Designing a minibinder against a Halobacteriales response regulator of citrate/malate metabolism

Target sequence: MIKRLDIFAEVTPDAVLDLFDEIRGPVLTAGDVADAFDCSAETARRKLRELEADGRVDSRESRSRIFWWRTDDG

Starting binder: NHVPFPLTKEELDRFAEQSGDDDIVDDILEAIYDLFRNAPPSISDATLAARIRALAKRHKDDPKGFLAAVRALRNQ

Predicted complex (target, then binder):
Amino acid sequence: MIKRLDIFAEVTPDAVLDLFDEIRGPVLTAGDVADAFDCSAETARRKLRELEADGRVDSRESRSRIFWWRTDDG
Amino acid sequence: NHVPFPLTKEELDRFAEQSGDDDIVDDILEAIYDLFRNAPPSISDATLAARIRALAKRHKDDPKGFLAAVRALRNQ
Repeated sequence: MIKRLDIFAEVTPDAVLDLFDEIRGPVLTAGDVADAFDCSAETARRKLRELEADGRVDSRESRSRIFWWRTDDG
Repeated sequence: NHVPFPLTKEELDRFAEQSGDDDIVDDILEAIYDLFRNAPPSISDATLAARIRALAKRHKDDPKGFLAAVRALRNQ
């Protein structure tokens, strides 16, 4: 019933990577991450950028949103 | 068991370059995103990715044809 991220649960880069296995399709937006973790879009983008900097995801901008996907490095 | 994205950045860049129109790549990304989100549960992500990958190889010099083919997958 009550389903939310508690103050003890954090949006981590590894948790975001796991989301790519949880929802339909290999490609996400920051909105998908924000919805899944009940966090701000800015928090979601920050974690996705961290993953991109580590070579774990790639991205491409489309109009006013960015699409993100896991790299083949895994 | 993640399913890899069926296109590379290089392939997307090549489609943009071939078309001379960044809007085509935008449409391709939107079509792929929508395809996965709207596909029936009976079709696995791996199957959809493989179909897109095959279309990308077939249409490697034809971004408009690729987009049309991806859109057509929604009807199958």

Every structure and every change in binding described here was predicted by computation, and none was observed in an experiment.

1. The D45T mutant was predicted to bind the target about as well as the running best, at this point the starting design. In helix 3, the binder's D45 had rested against target R24, formed a salt bridge with it and hydrogen-bonded to the backbone of G25. The neutral threonine only grazed target R24, G25 and P26, and the backbone hydrogen bonds from binder A39 and P40 to R24 disappeared too. This polar network evidently mattered less than its appearance suggested. The swap was not kept.

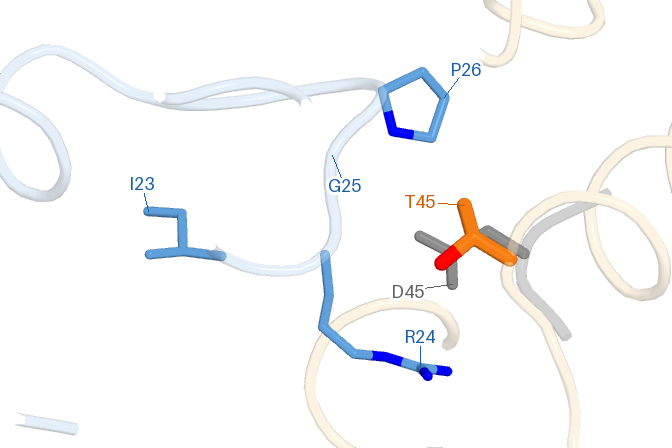
D45T beside target I23, R24, G25 and P26, with the old side chain in gray, the new one in orange and target residues in blue. These views use one predicted model apiece and draw its polar contacts as dashes; the description keeps to bonds found in a majority of the models.

2. When F36L was introduced, the model showed looser binding. The binder's F36, in helix 2, had lain against G25 and P26 of a target loop, whereas leucine retained only P26. Glycine and proline offer a good resting place for a flat aromatic ring, and a branched side chain probably covered that surface less well. Phenylalanine stayed.

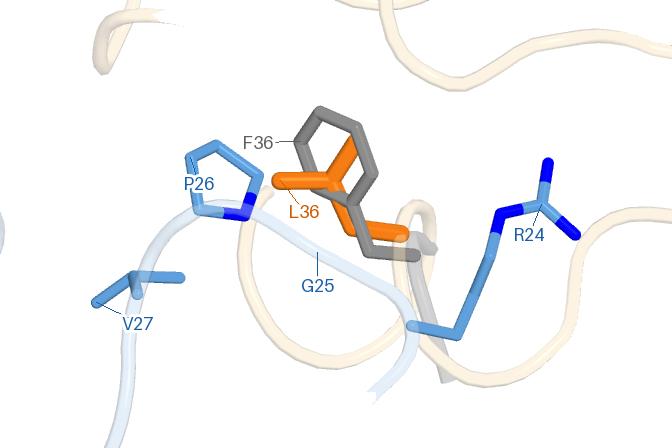
F36L and the target loop from R24 to V27.

3. Against the target, the A39S variant was predicted to perform on par with the running best. This binder loop residue hydrogen-bonded to target R24 through its backbone, which serine could do as readily as alanine. Elsewhere, binder H2 picked up contact with target D21, while binder D45 stopped resting against R24. The added hydroxyl brought no evident benefit and was not carried forward.

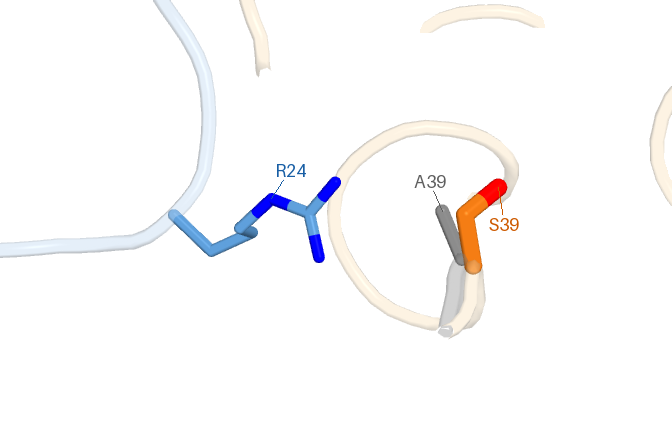
A39S next to target R24.

4. The F36Y mutant was expected to bind less avidly than the running best. Tyrosine lay against target G25 and P26 just as phenylalanine had. Binder F5 even gained contact with P26, and the backbone of binder D23 formed a hydrogen bond to target R63. These contacts did not explain the loss. The extra hydroxyl may have been awkward to accommodate, which would mean that an aromatic ring alone was not enough here. The swap was dropped.

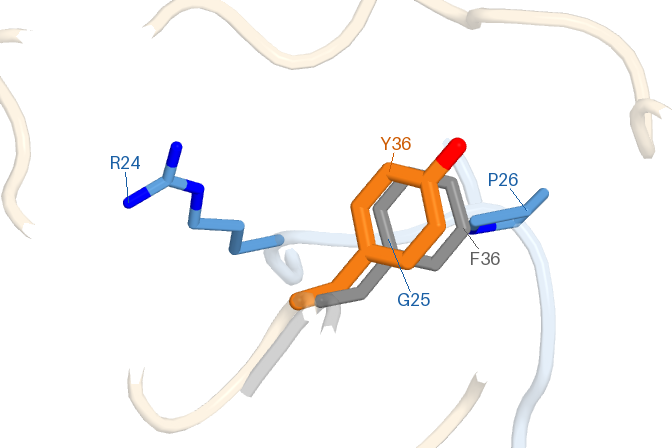
F36Y with target R24, G25 and P26.

5. With L12I, predicted binding held steady. In helix 1, the binder's leucine had leaned on R60 of a target strand, while isoleucine leaned on target W69 instead. Both the hydrocarbon stem of an arginine and the ring of a tryptophan suit a nonpolar neighbor, so this was plausibly an even trade. Leucine was retained.

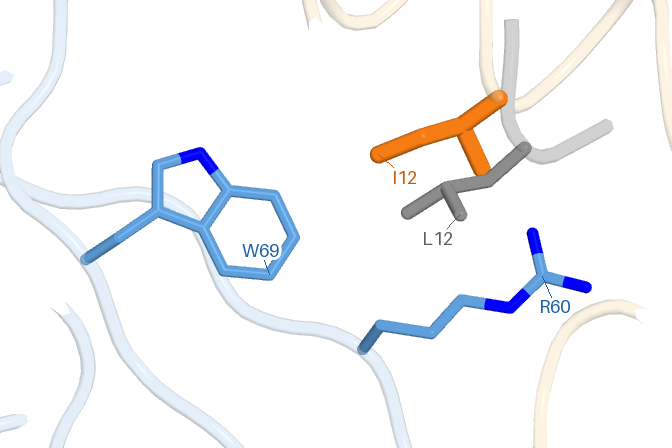
L12I with target R60 and W69.

6. The K9Y/E30Q/F36L/R37T variant performed far worse than the running best in the prediction. The model could not place this binder on the target with confidence, so only the old contacts could be read. Binder K9, in helix 1, had touched target D58 and W69 and hydrogen-bonded to the S59 backbone. In helix 2, E30 had paired with target R65 and touched F67, and F36 had covered G25 and P26. Binder R37 had contacted target I23, bonded to the backbone of R24 and V27, and formed a salt bridge with D32. F36L was already unfavorable alone, but the size of this loss could not be assigned to any one swap. All were discarded.

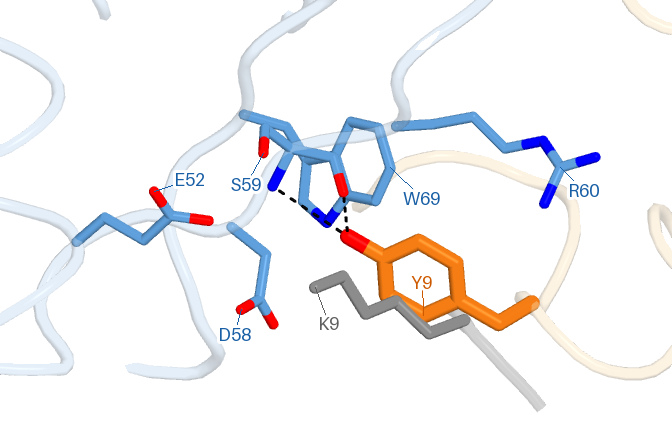
K9Y, one of the swaps in this design, with target E52, D58, S59, R60 and W69.

7. The L12W mutant was predicted to bind much as the running best did. Like leucine, the binder's tryptophan rested on target R60. Around it, binder D13 lost its salt bridge to R60, and binder E30 exchanged its salt bridge to target R65 for one to R63, adding a hydrogen bond to S62. Position 12 thus seemed to accept nonpolar side chains of quite different sizes without rewarding bulk. The running best was unchanged.

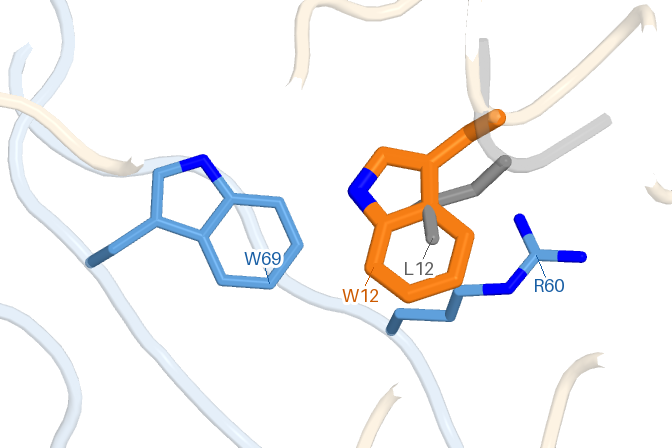
L12W with target R60 and W69.

8. Introducing R37Y left computed binding about level. The binder's arginine had engaged target I23, the backbone of R24 and V27, and the carboxylate of D32. Tyrosine made no lasting contact with the target, and the only gain elsewhere was binder L12 meeting target W69. One possible reading is that the arginine's polar bonds barely repaid the cost of removing water from the groups involved. A well-connected residue need not be an essential one. The swap was not adopted.

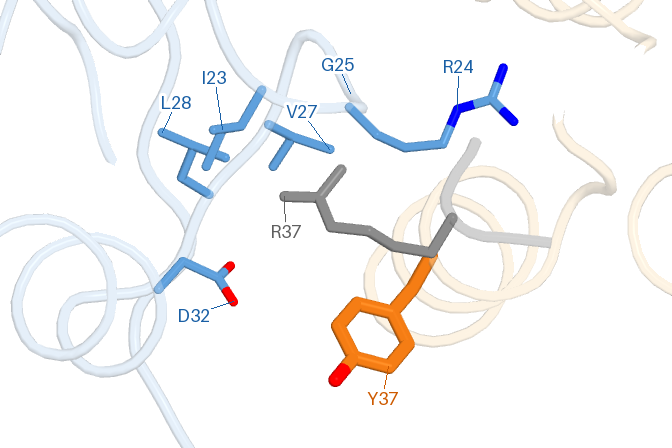
R37Y with target I23, R24, G25, V27, L28 and D32.

9. Against the target, the F36A variant was predicted to do worse than the running best. Where the binder's ring had covered target G25 and P26, a methyl group merely brushed R24, G25 and P26. Binder D45 also lost its packing against R24 and its hydrogen bond to G25, and a new contact between binder F5 and target P26 did not compensate. With leucine, tyrosine and alanine all unfavorable, the site appeared to prefer a full-sized, wholly nonpolar ring. F36 remained.

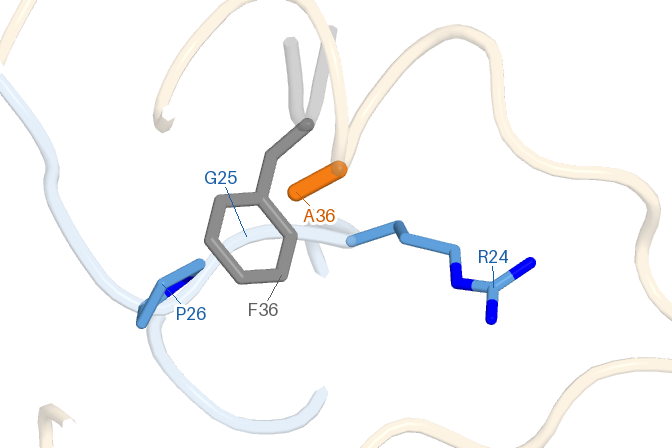
F36A with target R24, G25 and P26.

10. The F5D/D23N/E30S/D45I mutant was expected to bind less avidly than the running best. In the binder's N-terminal loop, F5 had rested on target V27 and W69. Aspartate kept W69, lost V27 and formed a salt bridge with target R60, while binder D13 lost its own bridge to R60. In helix 2, N23 hydrogen-bonded to target R63, which D23 had only skimmed, and S30 replaced the salt bridge to R65 with a hydrogen bond and gave up F67. In helix 3, I45 touched target R24 without the aspartate's polar bonds. Binder L29 also reached target W69. Losing nonpolar cover and charge pairing may have outweighed the gains, but no swap was isolated, and none was kept.

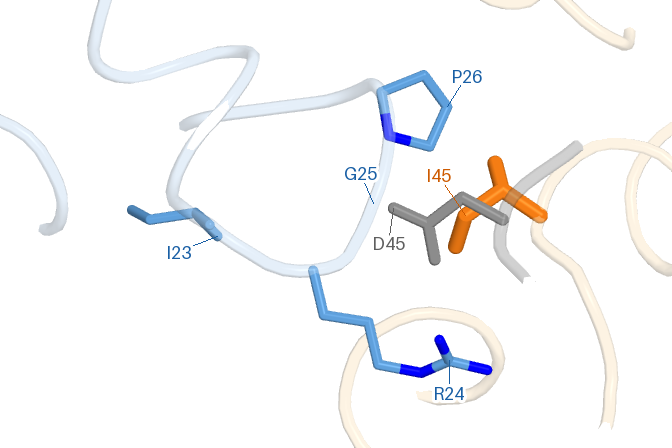
D45I, one of the swaps in this design, with target I23, R24, G25 and P26.

11. With E10K, the model showed steady binding. Neither glutamate nor lysine at this position in the binder's helix 1 made a persistent contact with the target, which probably explains why even a charge reversal passed unnoticed. E10 stayed.

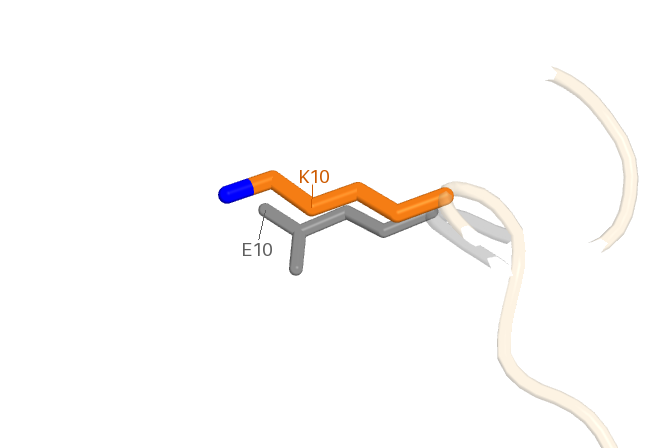
E10K, with no target residue near enough to be drawn.

12. The V25S variant was predicted to outperform the running best. Both valine and serine at this position in helix 2 made only glancing contact with target R60, so direct contacts did not account for the gain. Binder L12, however, now reached target W69. The smaller side chain may have let the helices settle differently, although that same contact had appeared with R37Y without benefit. This design became the running best.

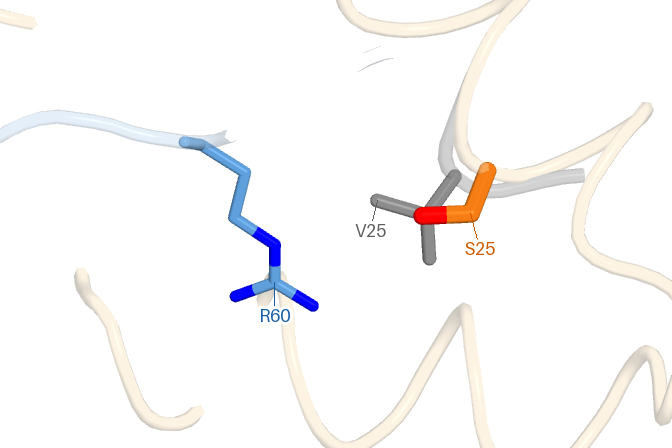
V25S near target R60.

13. The P6F mutant was predicted to bind far less avidly than the new running best. In the binder's N-terminal loop, phenylalanine only skimmed target P26, as proline had. Binder L12 lost target W69, while binder F5 gained P26 and binder K9 gained W69 and a hydrogen bond to the S59 backbone. Such shifts hardly explained so large a drop. Proline restricts the backbone, and it may have held this loop in a shape suited to the target. P6 was kept.

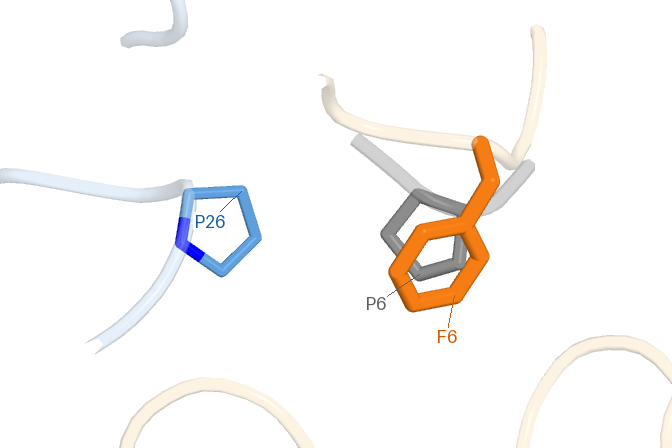
P6F near target P26.

14. When F5Y was introduced, the model showed tighter binding. The binder's tyrosine preserved the ring's contacts with target V27 and W69, a nonpolar patch well suited to an aromatic side chain. Elsewhere, binder H2 came to rest on target F20, and binder E30 gained a hydrogen bond to target S64. No bond from the new hydroxyl to the target appeared, so the benefit may have been indirect. Adding a hydroxyl had been unfavorable at position 36, showing how much a swap depends on its surroundings. F5Y joined V25S in the running best.

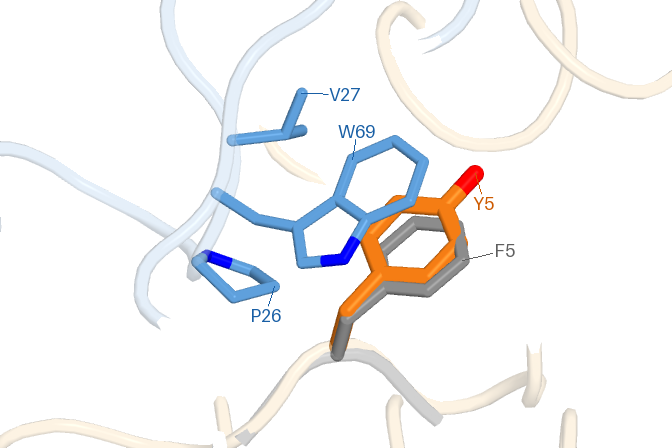
F5Y with target P26, V27 and W69.

15. Against the target, the K9S/E30D/S44R/D45H variant was predicted to perform better than the running best. Binder K9 had by now been paired with target D58, whereas S9 bonded through its backbone to R60. The shorter D30 lost the hydrogen bond to target S64 but kept S62, R65 and F67 and added a salt bridge to R63. In the loop before helix 3, S44 had scarcely reached target R24, while R44 lay against E22. H45 gave up the salt bridge to R24, but nestled against target E22, R24 and G25 and hydrogen-bonded to the backbone of E22 and G25.

Binder V3 also formed a backbone-to-backbone hydrogen bond with target F20 and touched D21 and P26. Some contacts faded: binder H2 with target P26, binder Y33 with R65, and binder F36 with G25. Broader engagement of the acidic target loop around D21 and E22, helped by replacing a nearby negative charge, could explain the gain, but the swaps could only be credited together. All were carried forward.

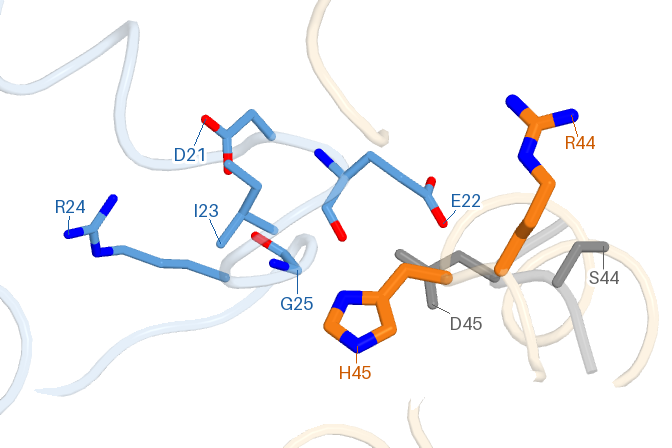
D45H and S44R with the target loop from D21 to G25.

16. The D13Q mutant was expected to bind about as well as the running best. The binder's D13, in helix 1, had formed a salt bridge with target R60, and glutamine made no stable contact in its place. Salt bridges open to water often contribute little, which may have been the case here. The swap was not kept.

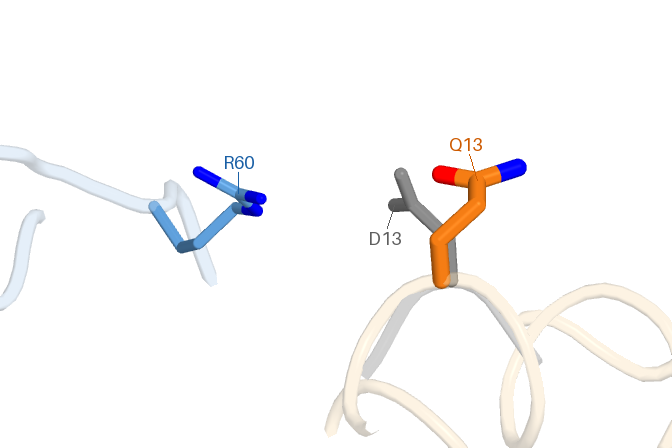
D13Q near target R60.

The best design overall was design 15, which carried F5Y/K9S/V25S/E30D/S44R/D45H. It was predicted to bind far better than the starting design, with a confidently modelled interface.

Final binder: NHVPYPLTSEELDRFAEQSGDDDISDDILDAIYDLFRNAPPSIRHATLAARIRALAKRHKDDPKGFLAAVRALRNQ

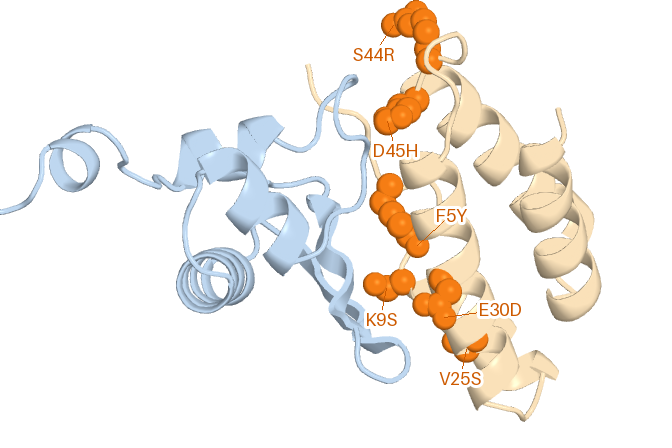
The final complex, with the target in pale blue, the binder in pale orange and the side chains that differ from the start as orange spheres.

For this target, the predictions favored a nonpolar center with polar contacts around it. Binder position 36 needed phenylalanine over target P26, and position 5 did best with tyrosine on V27 and W69. Position 12 accepted leucine, isoleucine or tryptophan near target R60 and W69. Binder L29 and Y33 covered target F67, with Y33 also hydrogen-bonding to D32, although neither was varied. Away from the main contacts, proline was favored over phenylalanine at position 6, and serine over valine at 25.

At the edges, the best model set binder D26, D27, D30 and D34 against the basic stretch from target S62 to R65. Binder V3, R44 and H45 engaged the target loop from F20 to G25, partly through its backbone. The residues at positions 9, 30, 44 and 45 were supported only as a set.

The predictions argued against shrinking F36 or giving it a hydroxyl, against trading P6 for a bulky ring, and against combined swaps that stripped nonpolar cover and charge pairing together. They also cautioned against prizing every salt bridge, since those of binder D13, R37 and D45 could each be removed with little computed effect on binding.